Substitutions in a minibinder against a cupin domain-containing protein

The target is a cupin domain-containing protein from Actinomycetota, and the sequence may cover one domain of it.

Target sequence: MPAPAPAPPEPGRDLRLGPVTIVIETPSSAGSAVRFRFAAPPGPVAPGLHVHPHAAERIDVQQGAVLVRRRGSRSVVVRPGEHATIPAGTPHDLWAVRRGTRGTATITPAIAIDETFAELATALHRLPPRPWELARIAGRHLDHTQIARIPLGLQRRAFRVLALGRG

Starting binder sequence: MEEEFSKEEFVEEFAEYLKEKKLDSPGFPTPEELAKMSDDDLFEFIEGNFDNPHFRDFLEEFFA

Predicted structure:
Amino acid sequence: MPAPAPAPPEPGRDLRLGPVTIVIETPSSAGSAVRFRFAAPPGPVAPGLHVHPHAAERIDVQQGAVLVRRRGSRSVVVRPGEHATIPAGTPHDLWAVRRGTRGTATITPAIAIDETFAELATALHRLPPRPWELARIAGRHLDHTQIARIPLGLQRRAFRVLALGRG
Amino acid sequence: MEEEFSKEEFVEEFAEYLKEKKLDSPGFPTPEELAKMSDDDLFEFIEGNFDNPHFRDFLEEFFA
């Protein structure tokens, strides 16, 4: 019997990714979009400059402020009641720049980023987290989320090597 | 109504904040060093200083 697939996250449950809390509102299995709320202290909301090659992202802010960097366009500050959009294929990152920042991300079409969050929440529960587990998770999800500064072929190979624990 | 982030305004106001609060201590870049940073270098500086309570207080004022 093959190993069971990771379980999809339950909607409404807090997924803790270090200091960031994610709550899935619309799971990727629901069809057209994946949507989640985030809450973060001042600091990164996402793991550095990254890209969703085939999906656009909309960031709405309900509290605090988010600084959005997008390659190829101006960086912007998103305040409560405002939003920013990030076209598919656009390298971007996000920072909470005020205390108590809360927002909502909507990614269209749906990508399995909610599965990524659930896997990361489990892996980051260990202290310290196992680098080969993090590499395996990152490598599994390269079809929808990639490090922006590294060519895809190179990062795929790097994650494969790190997942074996050989550095 | 999203607001464009101005590197120049950020650097100028941060330098004034440090001067007014008498926080121009060793370890922070000078205003000239900040102004010379590429956009990528400035964002790396911002990311690296979220743990600093004085920088967080500045961010609260600047992004108020």
């Amino acid at each position: 019997m093959p190993a069971p697939a990771p379980a999809p996250p339950e909607p409404g449950r807090d997924l803790r990714l270090g200091p960031v809390t994610i709550v899935i509102e619309t799971p990727s299995s629901a069809g057209s979009a994946v949507r989640f709320r985030f809450a973060a202290p001042p600091g990164p909301v996402a793991p550095g400059l990254h890209v969703h090659p085939h999906a656009a992202e909309r960031i709405d802010v309900q509290q605090g402020a988010v600084l959005v960097r997008r390659r190829g366009s101006r960086s912007v500050v998103v305040r409560p009641g405002e939003h920013a959009t990030i076209p598919a294929g656009t390298p971007h990152d996000l920072w909470a720049v005020r205390r108590g920042t809360r927002g909502t991300a909507t990614i269209t079409p749906a990508i399995a980023i909610d599965e990524t969050f659930a896997e990361l929440a489990t892996a980051l529960h260990r202290l310290p987290p196992r680098p080969w587990e993090l590499a395996r998770i990152a490598g599994r999800h390269l079809d929808h989320t990639q490090i922006a500064r590294i060519p895809l072929g190179l990062q795929r190979r790097a994650f494969r090597v790190l997942a074996l624990g050989r550095g | 109504m999203e607001e464009e982030f101005s590197k120049e305004e950020f650097v100028e106001e941060f330098a004034e904040y440090l001067k007014e609060k008498k926080l121009d201590s060793p370890g922070f870049p000078t205003p000239e060093e900040l102004a010379k940073m590429s956009d990528d270098d400035l964002f790396e500086f911002i990311e690296g200083n979220f743990d600093n309570p004085h920088f967080r207080d500045f961010l609260e004022e600047f992004f108020a």

Every structure and binding outcome described here is computed rather than measured.

Round 1. Variant F43->L has far lower predicted affinity than the parent, here the starting design. In the parent, F43 on binder helix 3 rests against the target's strand residues L67, R69 and W95. The variant has no reliably modelled pose. Leucine is still hydrophobic, so the loss suggests that this patch needs the size or flat face of an aromatic ring.

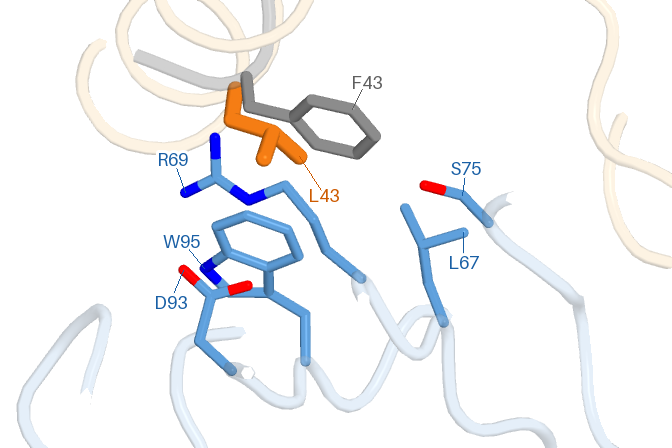
F43->L near target L67, R69 and W95, with the old side chain in gray, the new one in orange and target residues in blue. In every panel, a dashed line is a polar contact in that particular model; only those that persist from model to model count as bonds in the text.

Round 2. Applied to the parent, F50->T strongly disfavors predicted binding. Binder F50 lies in a loop and contacts target P42, G43, W95 and V97. With threonine, the complex cannot be modelled with confidence. A short, partly polar side chain probably cannot span this largely nonpolar surface.

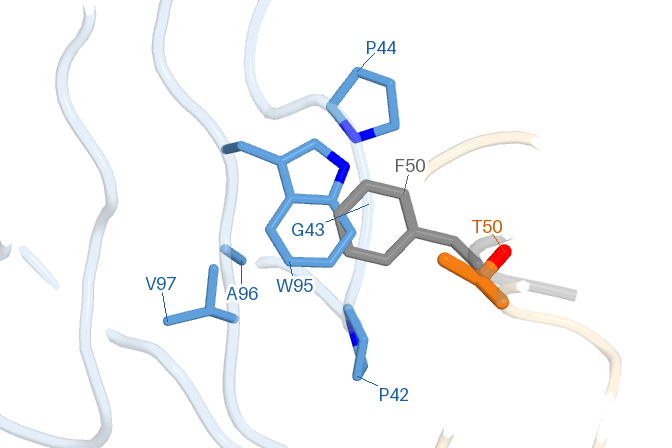
F50->T with target P42, G43, W95 and V97.

Round 3. With E4->Y, predicted binding deteriorates sharply versus the parent. E4, in the binder's N-terminal loop, lies along target R74 and forms a salt bridge with it. No dependable pose emerges for the variant. Tyrosine can stack on arginine but cannot pair with its charge, which is likely what this position contributes.

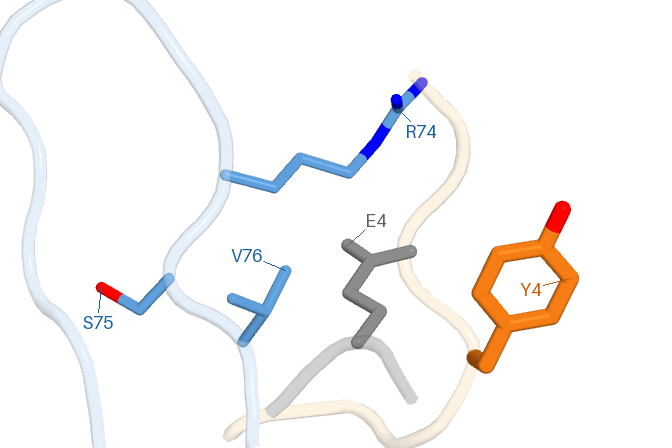
E4->Y with target R74, S75 and V76.

Round 4. F5->Y is predicted to bind much more loosely than the parent. The binder's F5 touches target L67, S75 and V77, and its backbone hydrogen-bonds to that of S75. The variant's placement is uncertain. Only a hydroxyl is added, so the site may lack either room for it or a polar partner.

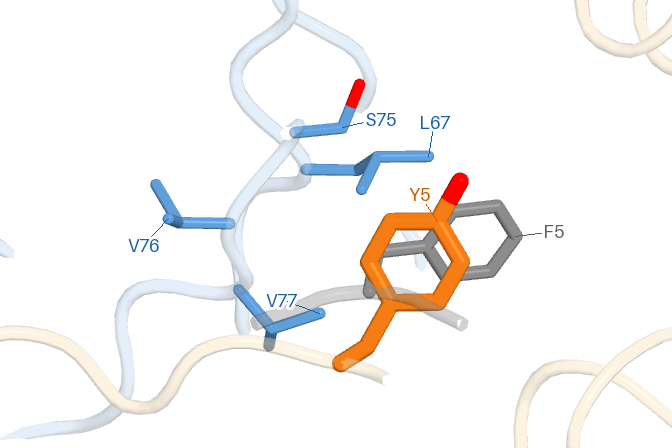
F5->Y with target L67, S75 and V77.

Round 5. Variant F50->Y shows a large decrease in computed affinity relative to the parent. It keeps the ring that meets target P42, G43, W95 and V97, yet yields no trustworthy pose. Threonine and tyrosine differ greatly in size but both carry a hydroxyl, and together they suggest that binder position 50 prefers a fully nonpolar side chain of phenylalanine's dimensions.

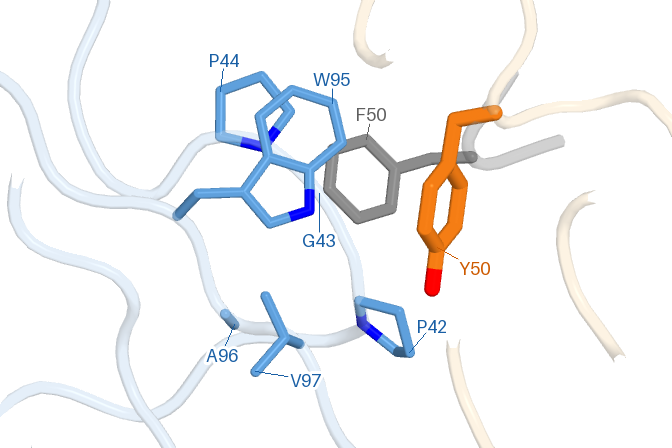
F50->Y with target P42, G43, W95 and V97.

Round 6. Applied to the parent, F43->T heavily disfavors modelled binding. The ring covering target L67, R69 and W95 gives way to a small polar group, and the binder again finds no well-defined position. This agrees with the leucine result: both replacements probably leave too much of the patch uncovered.

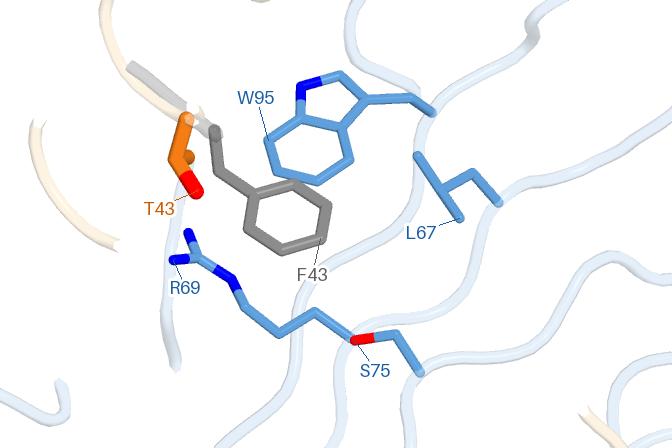
F43->T with target L67, R69 and W95.

Round 7. With R56->K, predicted binding holds steady versus the parent. On binder helix 4, lysine leans against target P42 as arginine does, while binder F50 loses touch with target V97. Either long, basic side chain appears able to supply the proline contact. The parent keeps R56.

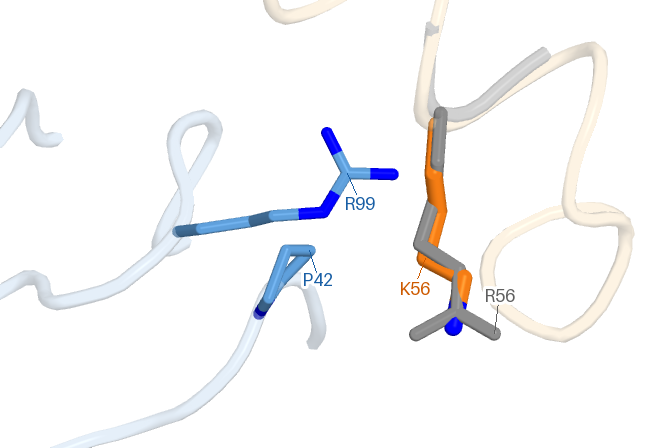
R56->K with target P42 and R99.

Round 8. E2->M is about indistinguishable from the parent in predicted binding. Near the binder's N-terminus, E2 touches target V76 and forms a salt bridge with R70. Methionine keeps V76, gives up the bridge and reaches target E82 and A84. Binder F50 gains target P44 but loses V97, while binder F5 and F43 lose target V77 and L67, respectively. The gains and losses may cancel, and the substitution is not retained.

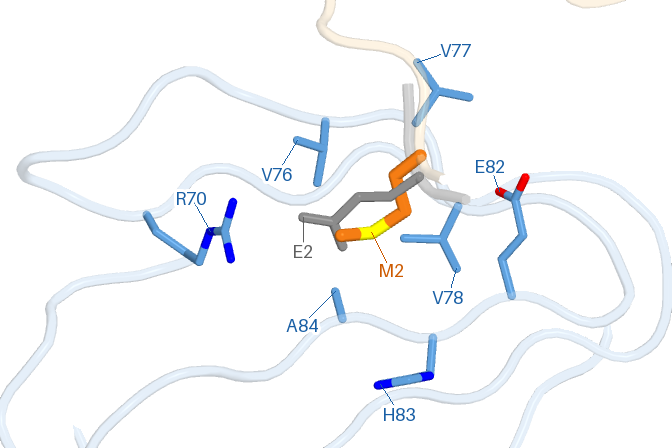
E2->M with target R70, V76, E82 and A84.

Round 9. Variant F63->R has much lower predicted affinity than the parent. F63, on binder helix 4, nestles against target V77, V97 and R98, with a backbone hydrogen bond to R79. The arginine variant gives no credible pose. It plausibly both removes nonpolar cover from the valines and brings positive charge into an arginine-rich area.

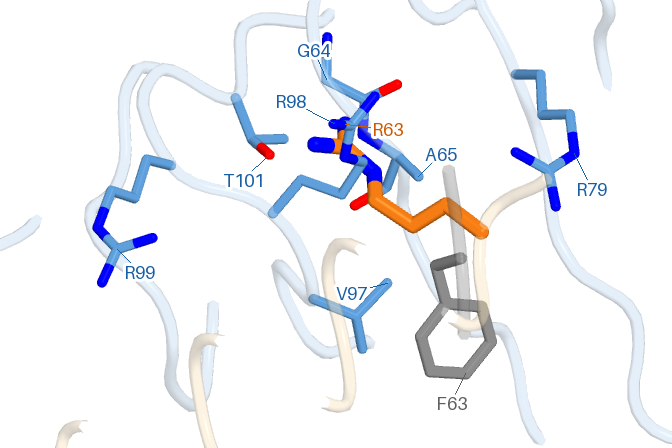
F63->R with target R79, V97, R98 and R99.

Round 10. Applied to the parent, E2->A favors predicted binding. Binder position 2 loses its salt bridge with target R70, and the alanine sits against V76 and V78 on a target strand. Methionine also removes the charge but brings no gain, so the benefit may come from a small side chain fitting closely against the valines. The E2->A design becomes the parent.

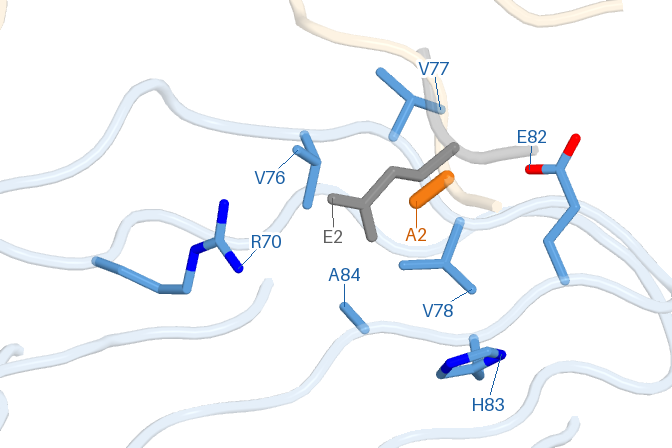
E2->A with target R70, V76 and V78.

Round 11. With E3->Q, modelled binding deteriorates versus the new parent. Binder position 3 keeps its backbone hydrogen bond with target V77, but its salt bridge with R79 becomes an ordinary hydrogen bond. Binder D40 also loses the bridges it makes in this parent with target R69 and R149, and binder F43 parts from target W95. Glutamine nearly matches glutamate in shape, which points to the lost charge as the cause.

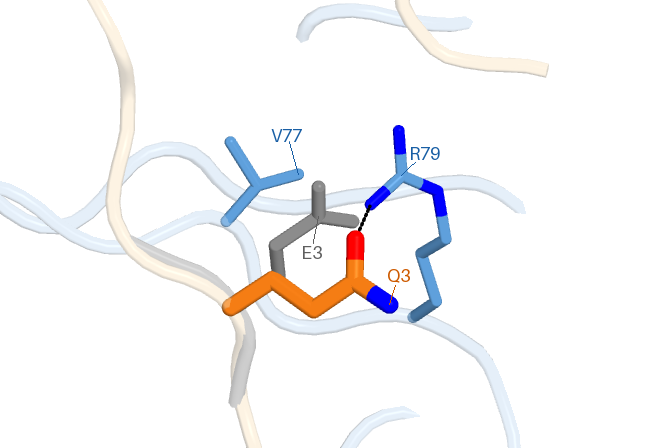
E3->Q with target V77 and R79.

Round 12. E60->D is predicted to bind about as tightly as the parent. E60, on binder helix 4, lies against target R98 and R99 and forms salt bridges with both. The shorter aspartate keeps its R99 contacts and a backbone hydrogen bond to R98, but loses the R98 bridge and packing. Binder I46 gains target W95, binder D40 loses target R69 and R149, and binder E47 loses target P44. The contacts do not explain why these losses cost so little. The parent keeps E60.

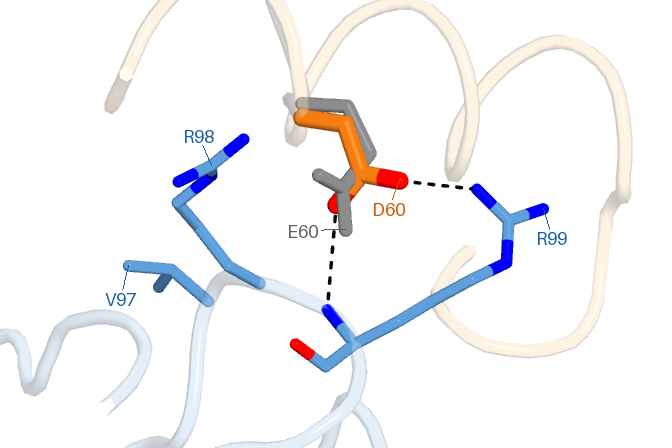
E60->D with target R98 and R99.

Round 13. Variant E3->Y shows a steep drop in computed affinity relative to the parent. The binder's backbone bond with target V77 survives, but tyrosine merely rests against R79 where glutamate pairs with its charge. Contacts of binder D40 with target R149 and binder E47 with target P44 disappear, as does the backbone bond from binder F63 to target R79. As with glutamine, the missing charge is a likely cause, and the ring's bulk may add to the penalty.

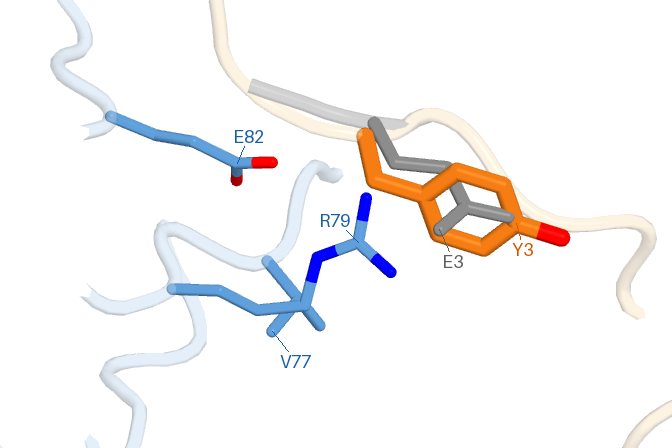
E3->Y with target V77 and R79.

Round 14. Applied to the parent, E47->Y strongly disfavors predicted binding. E47, on binder helix 3, touches target W95 in the starting design and P44 in the present parent. Tyrosine instead contacts target P42, G43 and W95, a surface already used by binder F50. F50 loses G43, and binder R56 and E60 lose their packing against target P42 and R98, respectively. The new ring seems to crowd out established contacts.

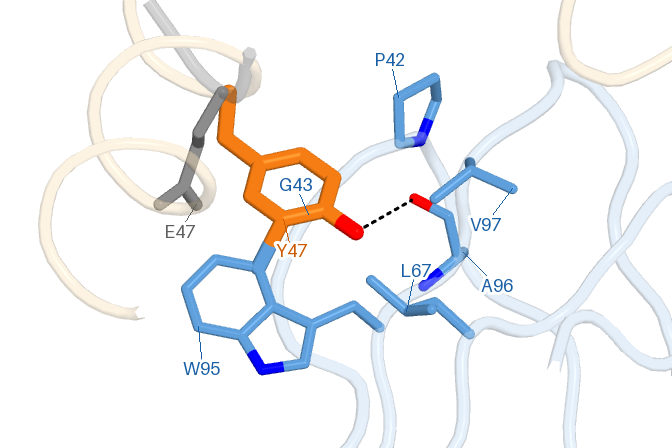
E47->Y with target P42, G43 and W95.

Round 15. With E47->N, predicted binding improves over the parent. Binder position 47 trades its contact with target P44 for a hydrogen bond to W95. Binder F5 gains target V76, while binder F50 loses target V97. A compact amide can probably engage the tryptophan without the crowding inferred for tyrosine. The parent now carries E2->A + E47->N.

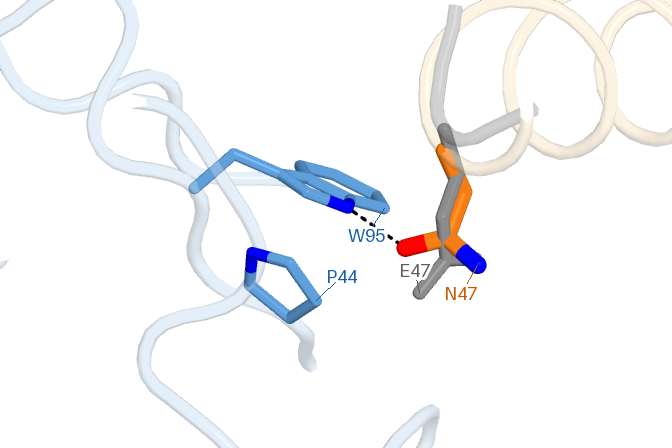
E47->N with target P44 and W95.

Round 16. D39->T is essentially level with the parent in predicted binding. D39, on binder helix 3, only grazes target R69, and threonine makes no persistent contact with the target. Nearby, binder E44 forms salt bridges with target R69 and R149, binder D40 loses its R149 bridge, and binder F43 gains target S75. Position 39 appears peripheral, with neighboring acids able to serve these arginines. The parent is unchanged.

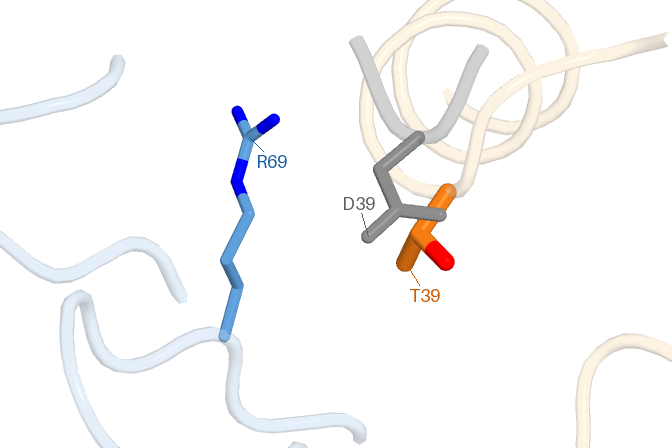
D39->T with target R69.

Round 17. Variant E60->D, made this time on the parent containing N47, has far lower predicted affinity than that parent. Binder D60 keeps the salt bridge and packing with target R99 and gains a backbone bond to R98. It loses the R98 bridge and packing, along with the hydrogen bond to the R99 backbone. Binder N47 now touches target W95 without hydrogen-bonding to it. Binder F43 and F50 gain target S75 and V97, while binder F5 and D40 lose target V76 and R149. The contrast with round 12 suggests that the cost of shortening this acid depends on the rest of the interface, perhaps through the N47 bond.

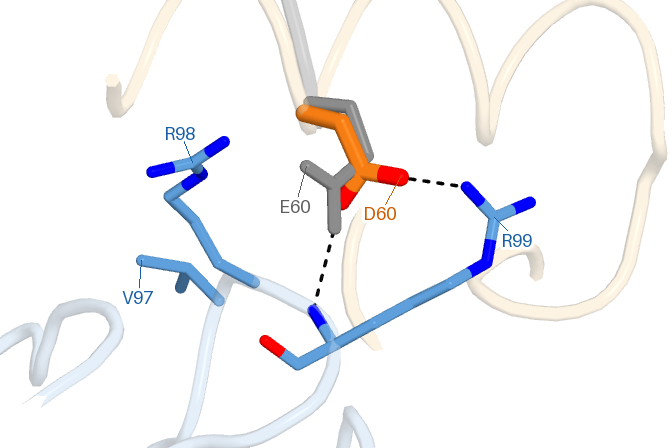
E60->D with target V97, R98 and R99.

The best design carries E2->A + E47->N. It has a confidently modelled interface and is predicted to bind far better than the starting design.

Final binder sequence: MAEEFSKEEFVEEFAEYLKEKKLDSPGFPTPEELAKMSDDDLFEFINGNFDNPHFRDFLEEFFA

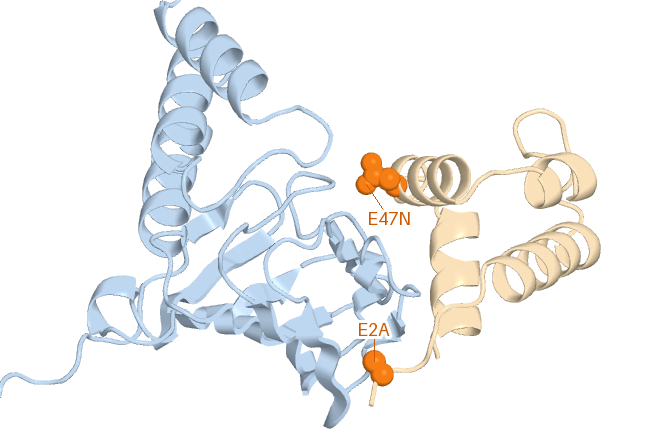
The final complex, with the target in pale blue, the binder in pale orange and the side chains that differ from the start as orange spheres.

Against this target, the predictions favor phenylalanines on the nonpolar patches and acids facing the surrounding arginines. Binder F5, F43, F50 and F63 together cover target P42, L67, V77, W95 and V97, and every replacement tried at these positions is predicted to weaken binding greatly. Binder E3 and E4 pair with target R79 and R74, while the backbone of binder residues 3 and 5 hydrogen-bonds to target V77 and S75. At binder position 60, glutamate reaches both target R98 and R99 and is a safer choice than aspartate. Binder D40 pairs with target R69, R71 and R149, and binder D57 with target R99, although neither is tested by substitution.

The predicted gains come from compact side chains: alanine at binder position 2 against target V76 and V78, and asparagine at position 47 bonded to target W95. Binder positions 39 and 56 tolerate the changes tried. The predictions argue against shrinking, hydroxylating or charging the interface phenylalanines, neutralizing E3 or E4, and placing a bulky ring at position 47.